Biochemist: This site on holo-[acyl-carrier-protein] synthase from Eubacteriales mixes lysines, arginines and glutamates with hydrophobic side chains, mostly on helices. How does an antibody Fv cover the nonpolar surface without stranding polar groups?

Target: MIAGIGMDMVEIHRVVKACERAAFLKKYFTEAERELIAVDLKRAADNFAVKEAVSKMFGTGFREISPIDIECLRDKLGKPYVNLYGKAAEYKRLLSIDEIYVTITNTRELSAAVAVGETKNEISYESRTDEGD

Starting Fv: VH: DVQLQESGPSLVKPSQTLSLTCSVTGDSSGDDKRSWIRKFPGNRLEYMGFVRDPTLLDYNPSLKSRISITRDTSKNQYYLDLNSVTTEDTATYYCANYDLDYWGQGTLVTVSA VL: DIVLTQSPATLSVTPGNSVSLSCRASQSVDNNLHWYQQKSHESPRLLIKYASTRFSGIPSRFSGSGSGTDFTLSINSVETEDFGMYFCQQSDLSPLTFGGGTKLEIK

Structural biologist: We can compare mutants with the incumbent, the best design so far, numbering each chain sequentially. No affinity here is measured; structures and outcomes alike are predictions.

Biochemist: How does heavy-chain Y98F compare with the starting design?

Structural biologist: Its predicted affinity falls far short. In CDR-H3, Y98 lies against target A18 and R21, hydrogen-bonding to A18's backbone and, through its own backbone, to R21. Phenylalanine keeps the ring but yields no reliable pose, suggesting that the hydroxyl matters.

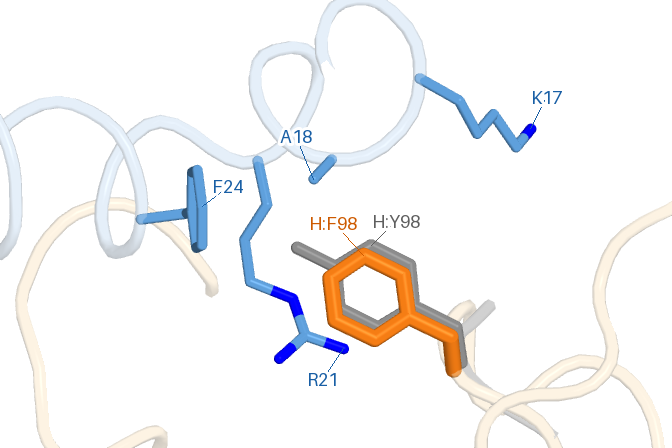
Heavy-chain Y98F overlaid on the earlier pose near target K17, A18, R21 and F24, with the old side chain gray, the new orange and target residues blue. In every panel, a dashed line is a polar contact in that particular model; the text goes by what most predictions agree on, which may be fewer bonds.

Biochemist: After heavy-chain Y98D, how well does it bind?

Structural biologist: Probably far less well, by prediction. Again the placement is uncertain. Aspartate might seem to suit target R21, but it is short and cannot donate tyrosine's hydrogen bond.

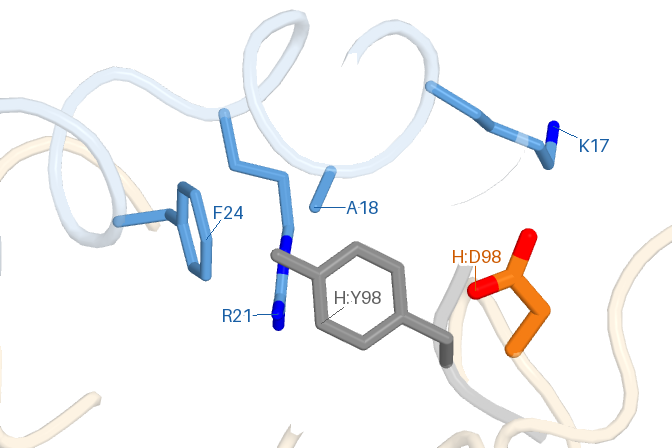
Heavy-chain Y98D with target K17, A18, R21 and F24.

Biochemist: How is binding affected by heavy-chain Y98L?

Structural biologist: Very negatively, in the prediction. Leucine offers hydrophobic bulk without a side-chain donor, and no trustworthy pose emerges. Bulk alone seems insufficient.

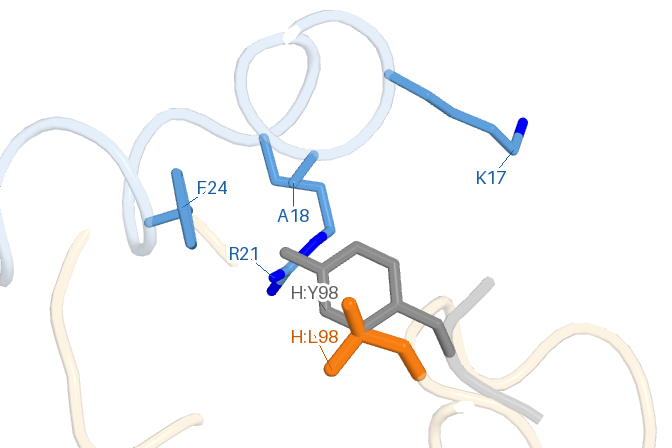
Heavy-chain Y98L with target K17, A18, R21 and F24.

Biochemist: Does heavy-chain T55V make the association less stable?

Structural biologist: Yes, the modelled association is far less stable. In CDR-H2, T55 touches and hydrogen-bonds to target E52. Valine swaps the hydroxyl for a methyl, plausibly a poor neighbour for a carboxylate, though its pose is too uncertain to tell. The starting design remains the incumbent.

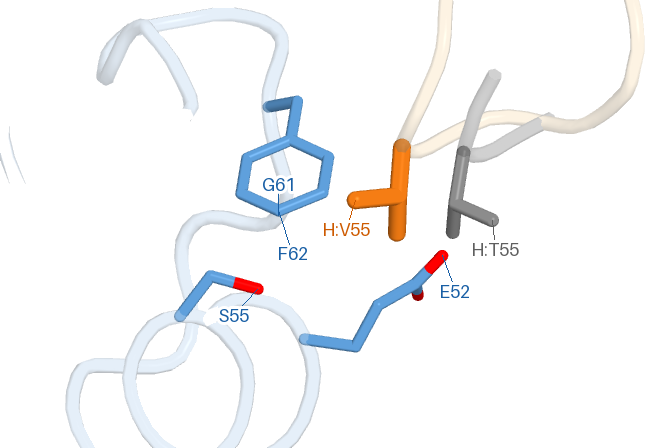
Heavy-chain T55V overlaid on the earlier pose near target E52, S55, G61 and F62.

Biochemist: How does light-chain S94D compare with the incumbent?

Structural biologist: It is predicted to outperform it by far, and becomes the incumbent. This CDR-L3 serine only grazes target A23 and K27, whereas aspartate rests against K27 and forms a salt bridge. Heavy-chain R52 also leaves the like-charged target R14 to pair with target E52, which may help.

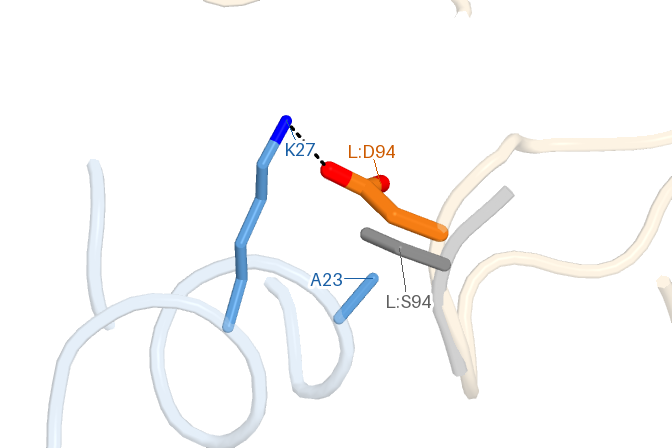
Light-chain S94D with target A23 and K27.

Biochemist: After heavy-chain D58Y+Y59H with light-chain Y50I, how well does it bind?

Structural biologist: The prediction is far worse than before. In CDR-H2, D58 salt-bridges target K27 and touches Y28; tyrosine keeps only packing against K27. Heavy-chain 59 and light-chain 50, in CDR-L2, lose faint contacts with target K27 and E20 respectively. The lost salt bridge is a suspect, but three edits share the result.

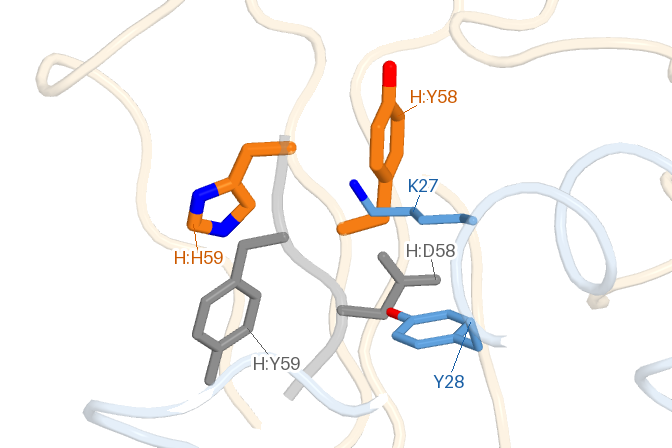
Heavy-chain D58Y+Y59H with target K27 and Y28.

Biochemist: How is binding affected by heavy-chain D58L alone?

Structural biologist: Negatively, as modelled. Leucine still touches target K27 but gives up the salt bridge and the Y28 contact, while heavy-chain R52 returns beside target R14. The lysine apparently prefers a polar partner here.

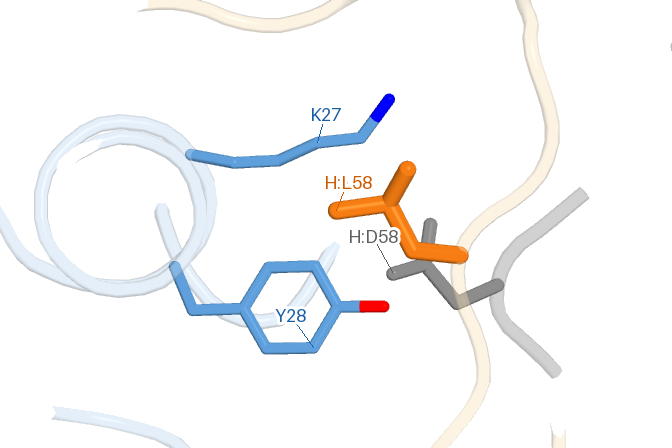
Heavy-chain D58L with target K27 and Y28.

Biochemist: Does light-chain L96V destabilize the association?

Structural biologist: Yes, its computed stability drops sharply. Both residues at this CDR-L3 position lie against target R21, so the contacts don't explain the drop. The shorter valine may fit less snugly.

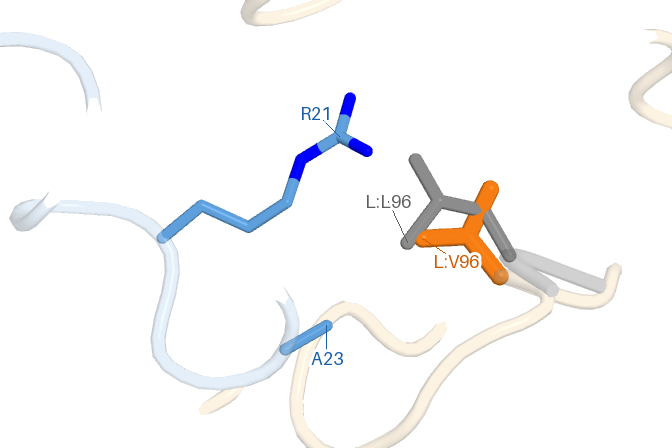
Light-chain L96V with target R21 and A23.

Biochemist: How does heavy-chain K33L compare with the incumbent?

Structural biologist: It comes out ahead in predicted affinity and is carried forward. The CDR-H1 lysine hydrogen-bonds to target R14's backbone; leucine instead nestles against target K17 and A18. It probably helps to cover nonpolar surface while removing a positive charge from a basic neighbourhood.

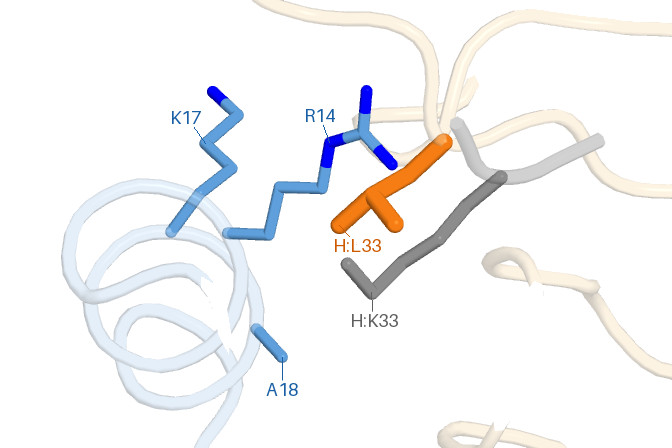
Heavy-chain K33L with target R14, K17 and A18.

Biochemist: After heavy-chain G30N+D31N+R52Y, how well does it bind?

Structural biologist: Better, the prediction says, so all three edits enter the incumbent. In CDR-H2, R52 sits against the like-charged target R14; tyrosine keeps that packing without the repulsion, and touches and hydrogen-bonds to target E11. In CDR-H1, position 31 trades contact with target K17 for a backbone hydrogen bond to R14, while position 30 loses a glancing contact with target H13. The tyrosine's chemistry looks apt, but its contribution isn't isolated.

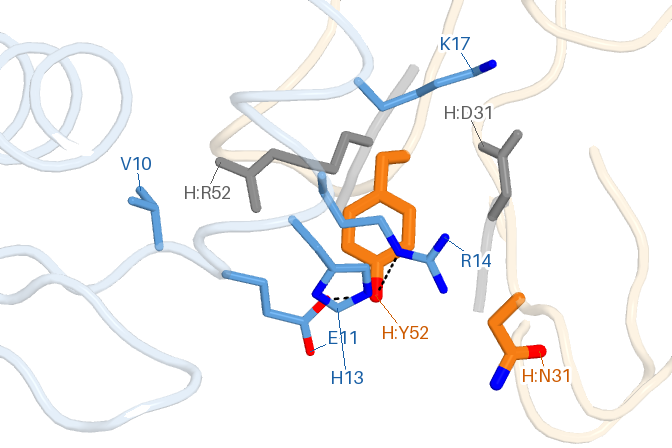
Heavy-chain R52Y+D31N with target V10, E11, H13, R14 and K17.

Biochemist: How is binding affected by heavy-chain N31R+Y52S+D58N?

Structural biologist: Hardly at all in the prediction, and the incumbent stays. R31 leans on target H13 instead of bonding to R14. S52 gives up target E11 but hydrogen-bonds to R14. N58 loses the salt bridge, yet touches and hydrogen-bonds to target K27 and Y28. A neutral polar group may suffice there, although gains and losses could be cancelling.

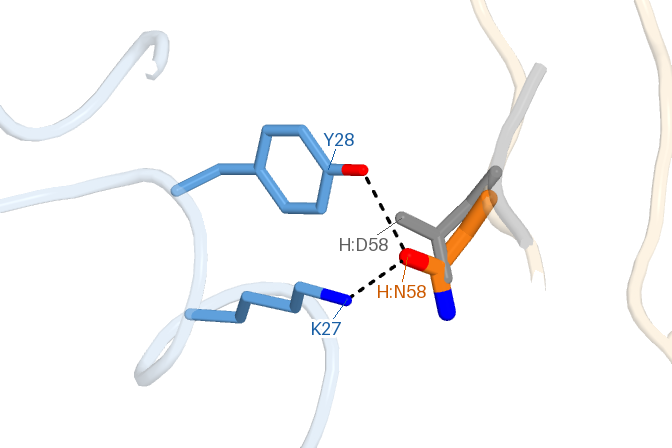
Heavy-chain D58N with target K27 and Y28.

Biochemist: Does light-chain S91A+L93V+D94N make the association less stable?

Structural biologist: Yes, it is predicted to be less stable. Within CDR-L3, position 91 keeps its backbone hydrogen bond to target A23, and 93 remains marginal. N94 touches target A23 and K27 but forms no salt bridge. That loss fits the S94D result, though the other edits may contribute, and heavy-chain Y52 also loses target E11.

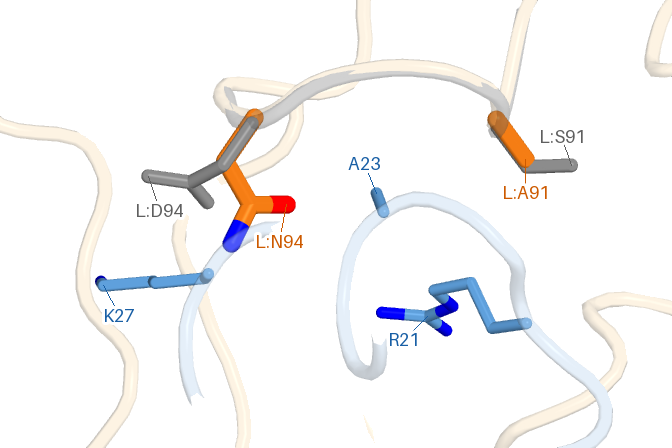
Light-chain S91A+D94N with target R21, A23 and K27.

Biochemist: How does heavy-chain Y98Q compare with the incumbent?

Structural biologist: It falls short in computed affinity. Glutamine keeps the hydrogen bonds to target A18 and R21 and adds one to K17's backbone, but loses tyrosine's packing against A18 and R21. Together with the earlier substitutions, this suggests the position needs both a donor and a ring.

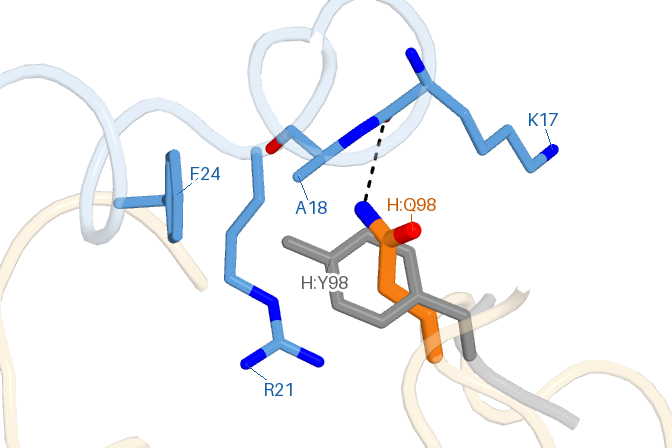
Heavy-chain Y98Q with target K17, A18, R21 and F24.

Biochemist: After heavy-chain Y59R, how well does it bind?

Structural biologist: It is expected to bind about as well, so the tyrosine stays. Y59 hydrogen-bonds to target K27 through its backbone, while arginine only brushes that lysine. Contacts around target R14 reshuffle too. This side chain seems to contribute little.

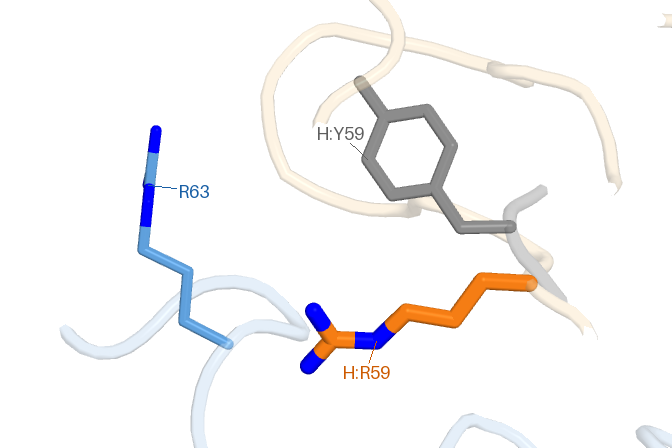
Heavy-chain Y59R with target R63.

Biochemist: How is binding affected by heavy-chain T55E?

Structural biologist: It isn't, really, as modelled, and the edit is not kept. In this incumbent, T55 touches target E52 without a hydrogen bond. Glutamate scarcely meets E52, perhaps sidestepping repulsion. The position may tolerate polar groups better than valine, but those mutants have different backgrounds.

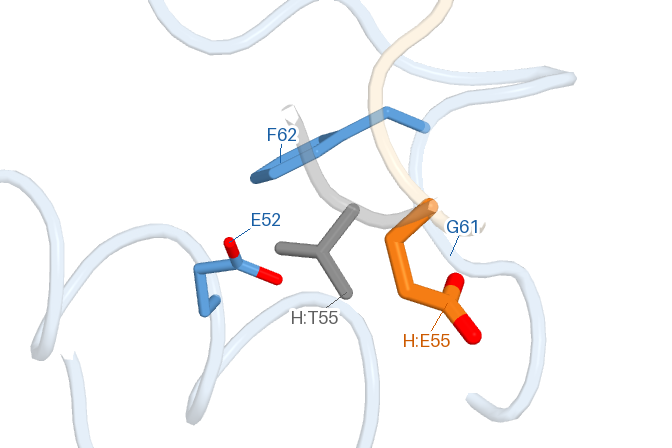
Heavy-chain T55E near target E52, G61 and F62, with the old binder overlaid on the new pose.

Biochemist: Which design is best overall?

Structural biologist: The one carrying heavy-chain G30N+D31N+K33L+R52Y and light-chain S94D. It is predicted to bind far better than the start, with a confidently modelled interface.

Final Fv: VH: DVQLQESGPSLVKPSQTLSLTCSVTGDSSNNDLRSWIRKFPGNRLEYMGFVYDPTLLDYNPSLKSRISITRDTSKNQYYLDLNSVTTEDTATYYCANYDLDYWGQGTLVTVSA VL: DIVLTQSPATLSVTPGNSVSLSCRASQSVDNNLHWYQQKSHESPRLLIKYASTRFSGIPSRFSGSGSGTDFTLSINSVETEDFGMYFCQQSDLDPLTFGGGTKLEIK

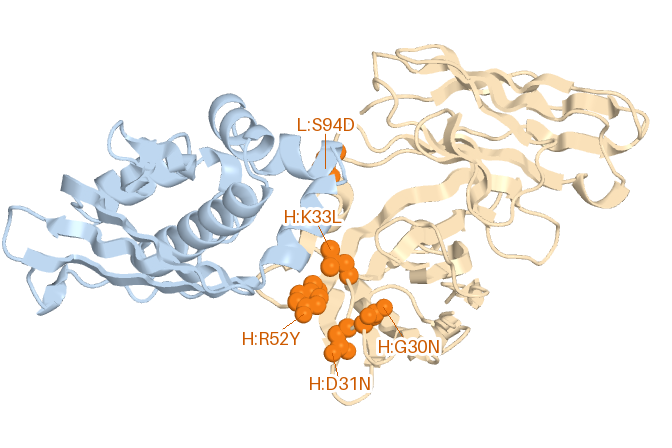
The final complex, with the target pale blue, the binder pale orange and side chains that differ from the start as orange spheres.

Biochemist: So what does this target want from a binder?

Structural biologist: The predictions favor tyrosine at heavy-chain 98, combining packing with a hydrogen bond to target A18's backbone, and leucine at light-chain 96 against target R21. For target K27, they favor aspartate at light-chain 94 and a polar partner at heavy-chain 58. Near target R14 and A18, they favor leucine at heavy-chain 33 and, less certainly, an uncharged hydrogen-bonding residue at 52.

The final model also retains salt bridges from heavy-chain D32 and D99 and light-chain D92 to target R14, K17 and K26 respectively, with heavy-chain F50 and L56 covering target F24. No mutant tests those positions.

The predictions argue against replacing heavy-chain Y98, shortening light-chain L96, putting lysine at heavy-chain 33, or placing purely hydrophobic side chains at heavy-chain 55 or 58.